The binder covers a pocket lined with aromatic and aliphatic side chains on a bacterial peptidyl-prolyl cis-trans isomerase, along with the loops and charged residues around its rim. All structures and binding outcomes here come from computational prediction, and none has been measured in an experiment.

Target sequence: MKPFLKHVCAAALLSLMAGAGIAADAVAPVDAKAMVTTASGLQYKDVKLGTGAVAKSGSKVNVHYTGWLQNPDGSTGKKFDSSRDRGQPFQFPLGGGQVIRGWDEGVQGMQVGGQRRLVIPAALGYGQRGAAGVIPPGATLIFDVELLGL

Starting design, a 64-residue minibinder: MTAEERLIRRIFEVAAEVGIEYWAWEKNEDGTFTLYNRPPRRPRTFTLDELRRELRRLRRRRAQ

A model of the two together, with the target as the first chain:
């Protein structure tokens, strides 16, 4: 769809050089309201729509991801992991309970080639327990996920 | 170092050889043990007997 392509290309790239600051539009505490919020409280936004096969429960999905803690103001905080830094995609059976609930829900419906941002409240992540010094108790998580294949 | 701690260290070592990266663990109030994988994987909770079985399973996987 033409509007989608214009929206992605024009707004983000052309403002890149404006004063070395992308604080106006990039990862700033942008509107959680611009994202889809599901009944579970998961929030997501398709940054790039894929054109290939659709991920569904039972698919053995292959992804690249980067994960951050969310700051109290909603902005992207400390990065805790990325499959890109290891140079190896992460593979898991979608819907199988091997990943946090926000992932099993949030990757559903992605198409191969797509990129999706997930904002995962603690209830769908690691809860009040956290993950032993990597994820603090009660943390909201931000992930960028690229679906590489099924 | 307790026998339980030694068991968990061995699990971490063998798991790494088969591509499973555990980052941390803790002992819960009920006597079970929670082992933390790399996010986004979910933590796994084990009884002591389950830890022993997990080590045997990992050793068999390494041998294949």
């Amino acid at each position: 769809m033409k509007p989608f392509l214009k929206h992605v290309c024009a707004a983000a790239l052309l403002s890149l050089m404006a004063g070395a600051g992308i604080a106006a539009d990039a990862v700033a505490p942008v509107d959680a309201k611009a994202m889809v919020t599901t009944a579970s409280g998961l929030q997501y936004k398709d940054v790039k729509l894929g054109t290939g096969a659709v991920a569904k429960s039972g698919s053995k999905v292959n992804v690249h991801y980067t994960g951050w803690l969310q700051n109290p103001d909603g902005s992207t905080g400390k990065k805790f992991d990325s499959s890109r830094d290891r140079g190896q995609p992460f593979q898991f059976p979608l819907g199988g309970g091997q990943v946090i609930r926000g992932w099993d829900e949030g990757v559903q419906g992605m198409q191969v080639g797509g990129q999706r941002r997930l904002v995962i409240p603690a209830a769908l992540g690691y809860g009040q327990r956290g993950a032993a010094g990597v994820i603090p108790p009660g943390a909201t998580l931000i992930f960028d996920v690229e679906l590489l294949g099924l | 170092m307790t026998a339980e701690e030694r068991l968990i260290r061995r699990i971490f070592e063998v798991a790494a050889e088969v591509g499973i990266e555990y980052w941390a663990w803790e002992k819960n109030e009920d006597g079970t043990f929670t082992l933390y994988n790399r996010p986004p994987r979910r933590p796994r909770t084990f009884t002591l007997d389950e830890l022993r079985r997990e080590l045997r399973r990992l050793r068999r996987r390494r041998a294949q």

At the start, the binder's loop from R38 to P43 lies across the pocket, between target D81 on one side and target G97 to I100 on the other. Two binder strands, carrying W23, E26, N28, T34 and Y36, meet the target loop from R129 to V134. Each trial is made on the best design so far, called the template, and is compared with it.

Trial 1, N37Q, is predicted to stabilize the complex. This position on the binder's second strand has no steady contact with the target as either asparagine or the longer glutamine, so the contacts do not explain the gain. Q37 enters the template.

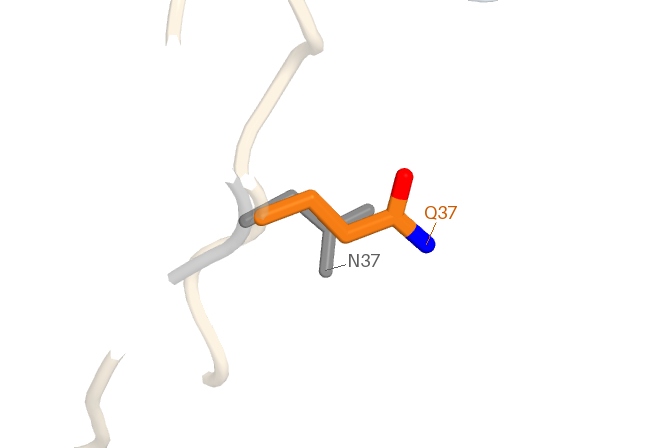
N37Q, with the old side chain in gray and the new one in orange; target residues, blue in close-ups, are too distant to appear here. In every panel, a dashed line is a polar contact in that particular model; only those that persist from model to model count as bonds in the text.

In trial 2, W25Y leaves the predicted stability about the same. On the first strand, tryptophan only grazes target L5 and K6, and tyrosine has no lasting partner. Such a marginal contact seems to contribute little. The template keeps W25.

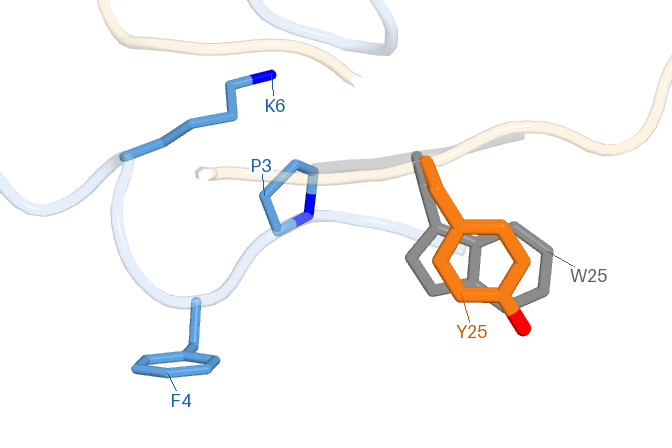
W25Y, with target P3, F4 and K6.

Trial 3 makes P40Y, which is predicted to destabilize the complex severely. The binder's loop proline sits among target Y65, F90, V99, I100, W103 and F143, and its backbone hydrogen bonds to that of I100. With tyrosine, the binder can no longer be placed reliably. The pocket probably suits proline's compact ring and the backbone shape it imposes. P40 stays.

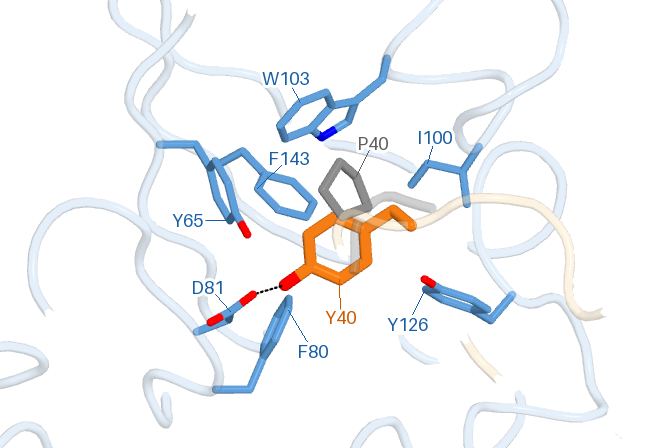
P40Y, with target Y65, I100, W103, Y126 and F143.

R42K, in trial 4, has essentially no predicted effect on stability. Lysine keeps this loop position's backbone hydrogen bond with target Q98 and its packing against V99. It gives up the contact with target G97 and a hydrogen bond to the V99 backbone, but also sheds a close approach to the like-charged target R101, and the binder shifts its pose. These changes may offset one another. The template is unchanged.

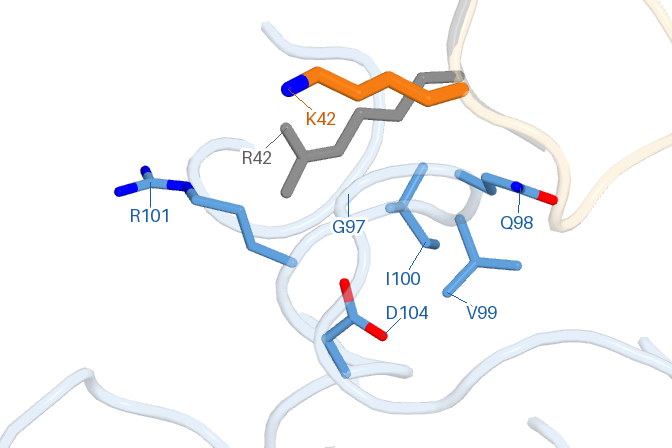
R42K, with target G97, Q98, V99 and R101.

Trial 5, P40V, is predicted to destabilize the complex greatly. Proline's seat in the pocket gives way to an uncertain binding mode. Valine is nonpolar and close to proline in size, which suggests that a small hydrophobic side chain is not enough and that the ring itself matters. The substitution is dropped.

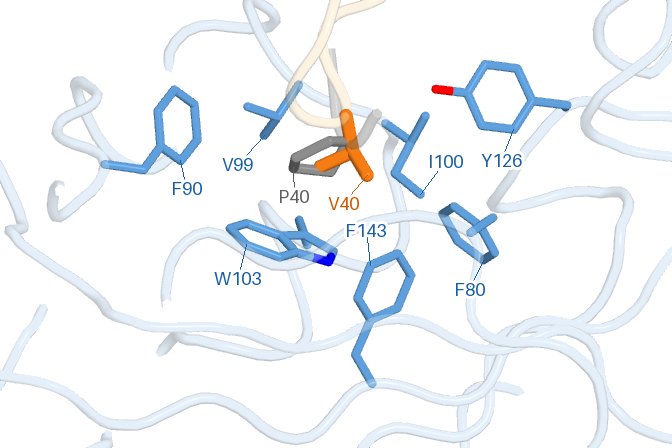
P40V, with target F90, V99, W103 and F143.

Trial 6 combines W23R/R41M, and the pair is predicted to stabilize the complex. On the first strand, W23 rests against target V134, whereas R23 has no steady partner. In the loop, M41 preserves arginine's packing with target F90 and the backbone hydrogen bond to target Y126, and it lies against target Q98 where arginine made a hydrogen bond. An uncharged, flexible side chain may suit this partly aromatic edge, but neither substitution is tested alone, so neither can take the credit. Both are carried forward.

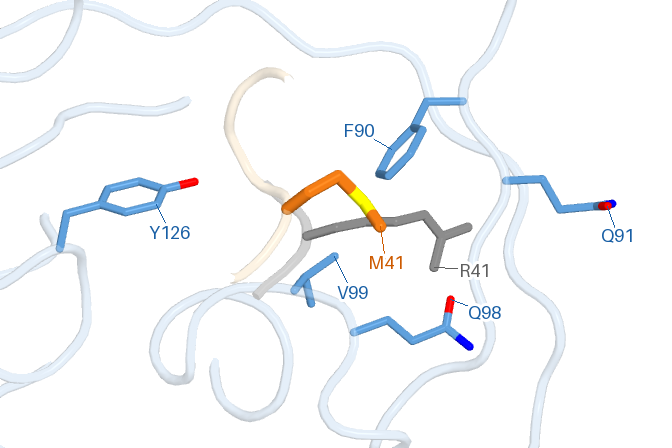
R41M, with target F90, Q98 and Y126.

In trial 7, R38L is predicted to destabilize the complex. At the start of the binder loop, arginine forms a salt bridge with target D81 while lying against the like-charged target R86. Leucine only brushes target D81, R86 and Y126. Losing the salt bridge apparently costs more than any relief from repulsion returns, and R38 stays.

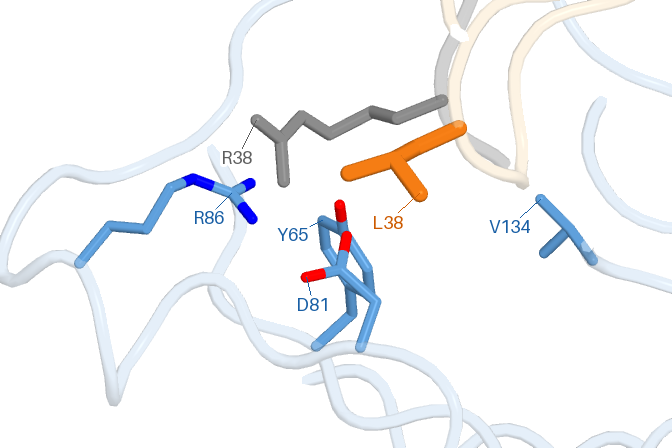
R38L, with target Y65, D81 and R86.

For trial 8, A24L/P40L, the prediction is a large destabilization. In the template, A24 on the first strand touches target A132 and P40 fills the pocket. With both leucines, no dependable arrangement of the two chains emerges. The earlier results at position 40 make the lost proline the likely cause, though this trial cannot separate the two. Neither is kept.

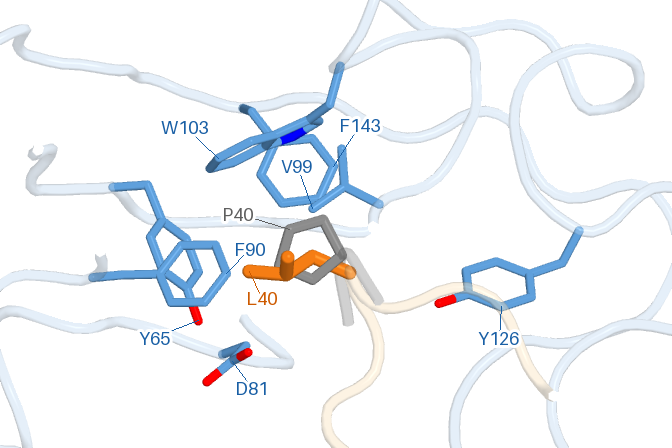
P40L, with target Y65, F90, W103 and F143.

Trial 9 introduces A63R and is predicted neither to stabilize nor to destabilize the complex. Near the end of the binder's second helix, neither side chain engages the target. Elsewhere, binder T34 comes to rest against target R129, with no evident benefit. The template keeps A63.

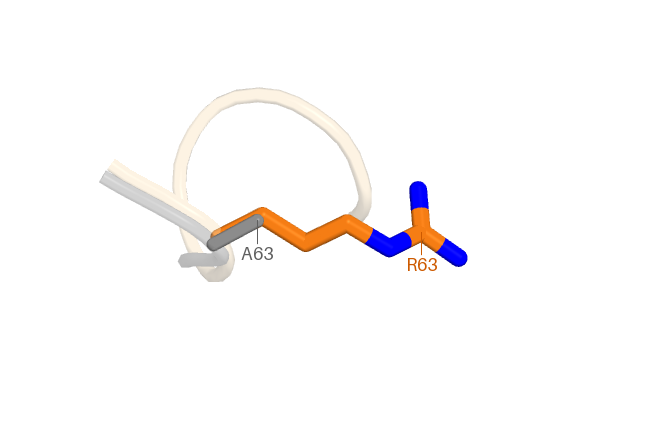
A63R, with no target residue near enough to draw.

With K27L in trial 10, predicted stability again holds level. Neither lysine nor leucine makes a persistent target contact from this first-strand position, which is consistent with its charge mattering little. K27 remains.

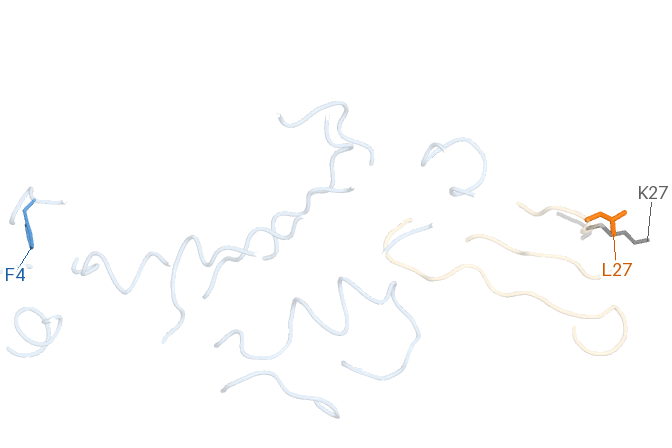
K27L, with target F4.

Trial 11, Q37E/R42K, is predicted to leave the complex about as stable as before. Binder position 37 stays out of contact. K42 retains hydrogen bonds with the backbones of target G97 and Q98 and still lies against V99, but it lacks arginine's hydrogen bond to the V99 backbone and the salt bridge to target D104 seen in this template. Together with trial 4, this suggests that those arginine contacts are dispensable. Neither substitution is adopted.

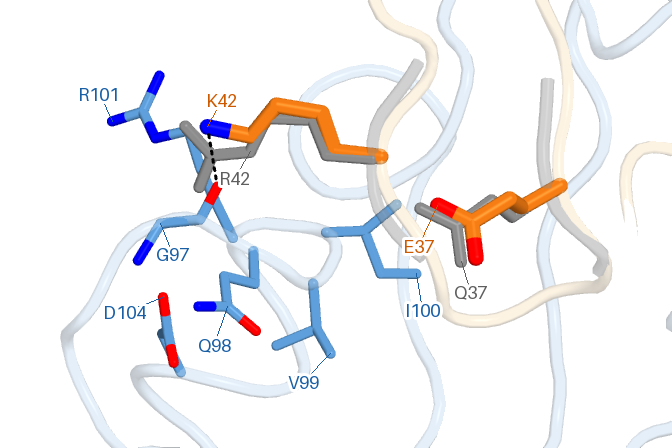
Q37E/R42K, with target G97, Q98, V99 and D104.

In trial 12, R23Y is predicted to stabilize the complex. Where arginine has no steady contact, tyrosine hydrogen bonds to the backbone of target A132 and packs against target V134. Binder T34 and Y36 also settle against target R129, while binder R42 loses its hydrogen bond to target G97 and its salt bridge with D104. Tyrosine plausibly suits this target loop because it offers both a ring for the valine and a hydroxyl for the exposed backbone. Y23 joins Q37 and M41 in the template.

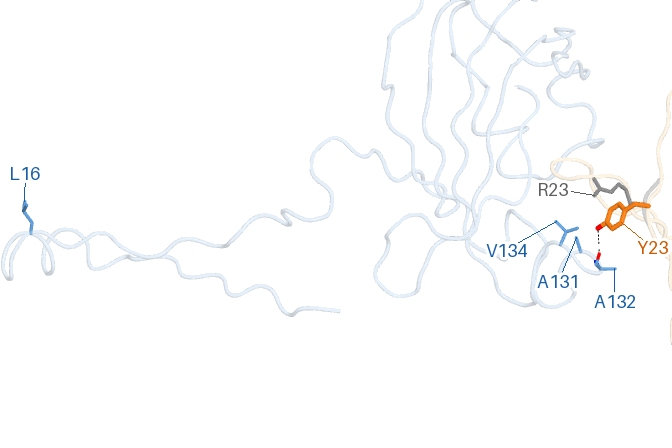
R23Y, with target A131, A132 and V134.

Trial 13 reverses a first-strand charge with E26R, which is predicted to destabilize the complex. Glutamate forms a salt bridge with target R129, whereas arginine hardly meets it, and binder T34 and Y36 lose their packing on R129 too. The acid may therefore hold that side chain against the binder's strands. Binder R42 regains its hydrogen bond to target G97, which does not make up the loss. E26 is retained.

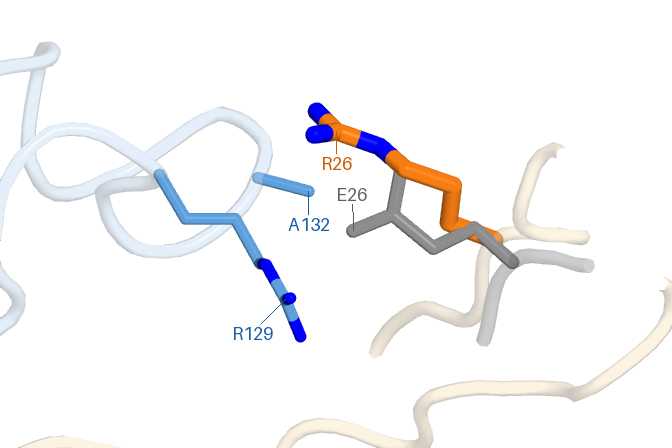
E26R, with target R129 and A132.

P40L alone, in trial 14, is predicted to destabilize the complex sharply. Proline packs in the pocket and makes backbone hydrogen bonds to target I100 and Y126, while the leucine variant has no trustworthy placement. P40L is thus sufficient for a loss like that in trial 8, and the effect of A24L remains unknown. The template keeps its proline.

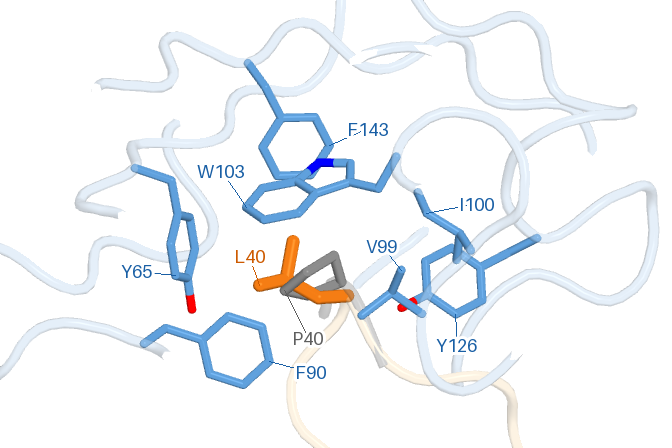
P40L, with target Y65, V99, I100, W103 and Y126.

Trial 15, R38V, is predicted to destabilize the complex. The short, branched valine makes only glancing contact with target D81 in place of the salt bridge, although binder R42 picks up its hydrogen bond to target G97. As with leucine, a nonpolar side chain seems a poor partner for the aspartate. Valine is not kept.

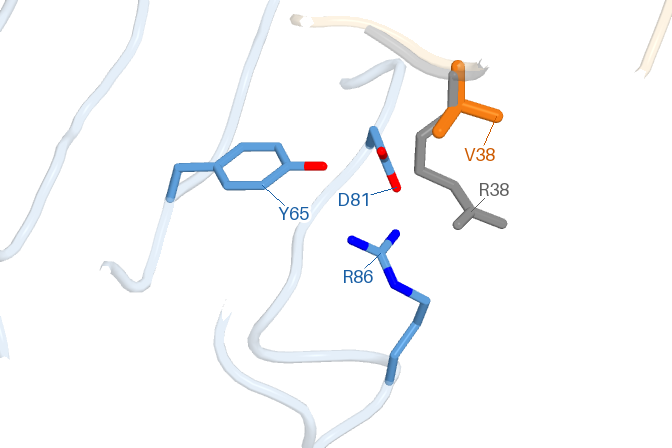
R38V, with target Y65, D81 and R86.

In trial 16, R38G also gives a predicted destabilization. Glycine has no steady target contact, and the links that binder R42 gains to target G97 and D104 do not compensate. Because removing the side chain hurts as leucine and valine do, the missing salt bridge to target D81 is a likelier common cause than crowding. R38 remains.

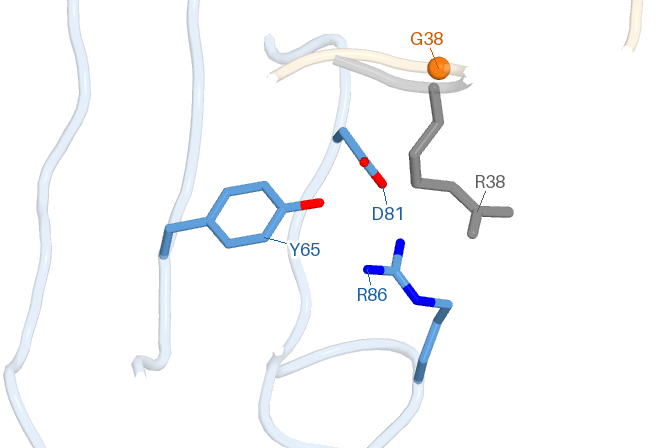
R38G, with target Y65, D81 and R86.

Trial 17 makes P39H, and this loop substitution is predicted to destabilize the complex. Histidine keeps proline's backbone hydrogen bond to target Y65 and its packing with target F80, Y126, V134 and I135. The differences lie elsewhere: binder Y23 loses its hydrogen bond to target A132, binder Y36 its packing on target R129, and binder R38 its salt bridge with target D81. Binder P40 and R42 gain contacts with target I100 and G97, respectively. Proline's rigidity may help align the neighboring contacts, and P39 stays.

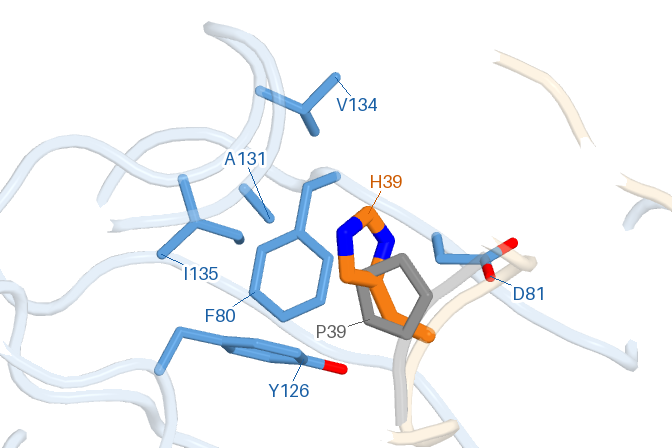
P39H, with target F80, Y126, V134 and I135.

The best design is the template from trial 12. Relative to the start it carries W23Y/N37Q/R41M, which together are predicted to stabilize the complex greatly, and its interface is modelled with confidence.

Final sequence: MTAEERLIRRIFEVAAEVGIEYYAWEKNEDGTFTLYQRPPMRPRTFTLDELRRELRRLRRRRAQ

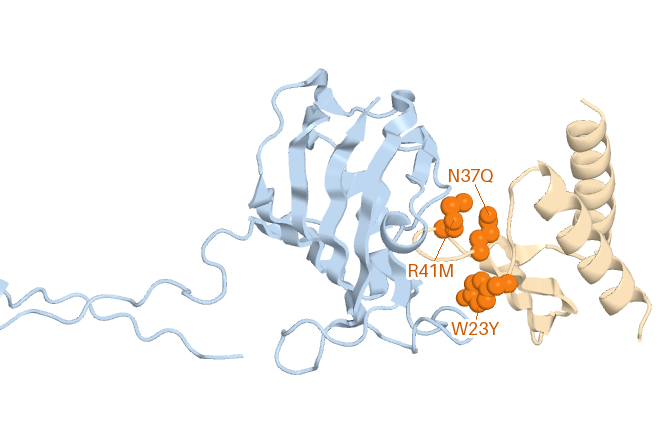
The whole final complex, with the target in pale blue, the binder in pale orange and the side chains that differ from the start as orange spheres.

Against this target, the predictions favor above all a proline at binder position 40, seated among target Y65, F90, V99, W103 and F143, with its backbone bonded to target I100 and Y126. Tyrosine, valine and leucine are all strongly disfavored there, and proline is also preferred to histidine at position 39. On the rim, the predictions favor complementary charges: binder R38 for target D81, and binder E26 for target R129. They argue against a nonpolar residue or glycine at 38 and against reversing the charge at 26.

At binder position 23, tyrosine is favored over arginine, apparently for its fit to target A132 and V134. Methionine at 41 is compatible with target F90 and Q98, though its own contribution is unresolved, and glutamine is favored over asparagine at 37 for reasons the contacts do not show. Position 42 accepts arginine or lysine, both of which keep the backbone hydrogen bond with target Q98. The substitutions tried at binder positions 25, 27 and 63, which have little or no contact with the target, offer no predicted gain.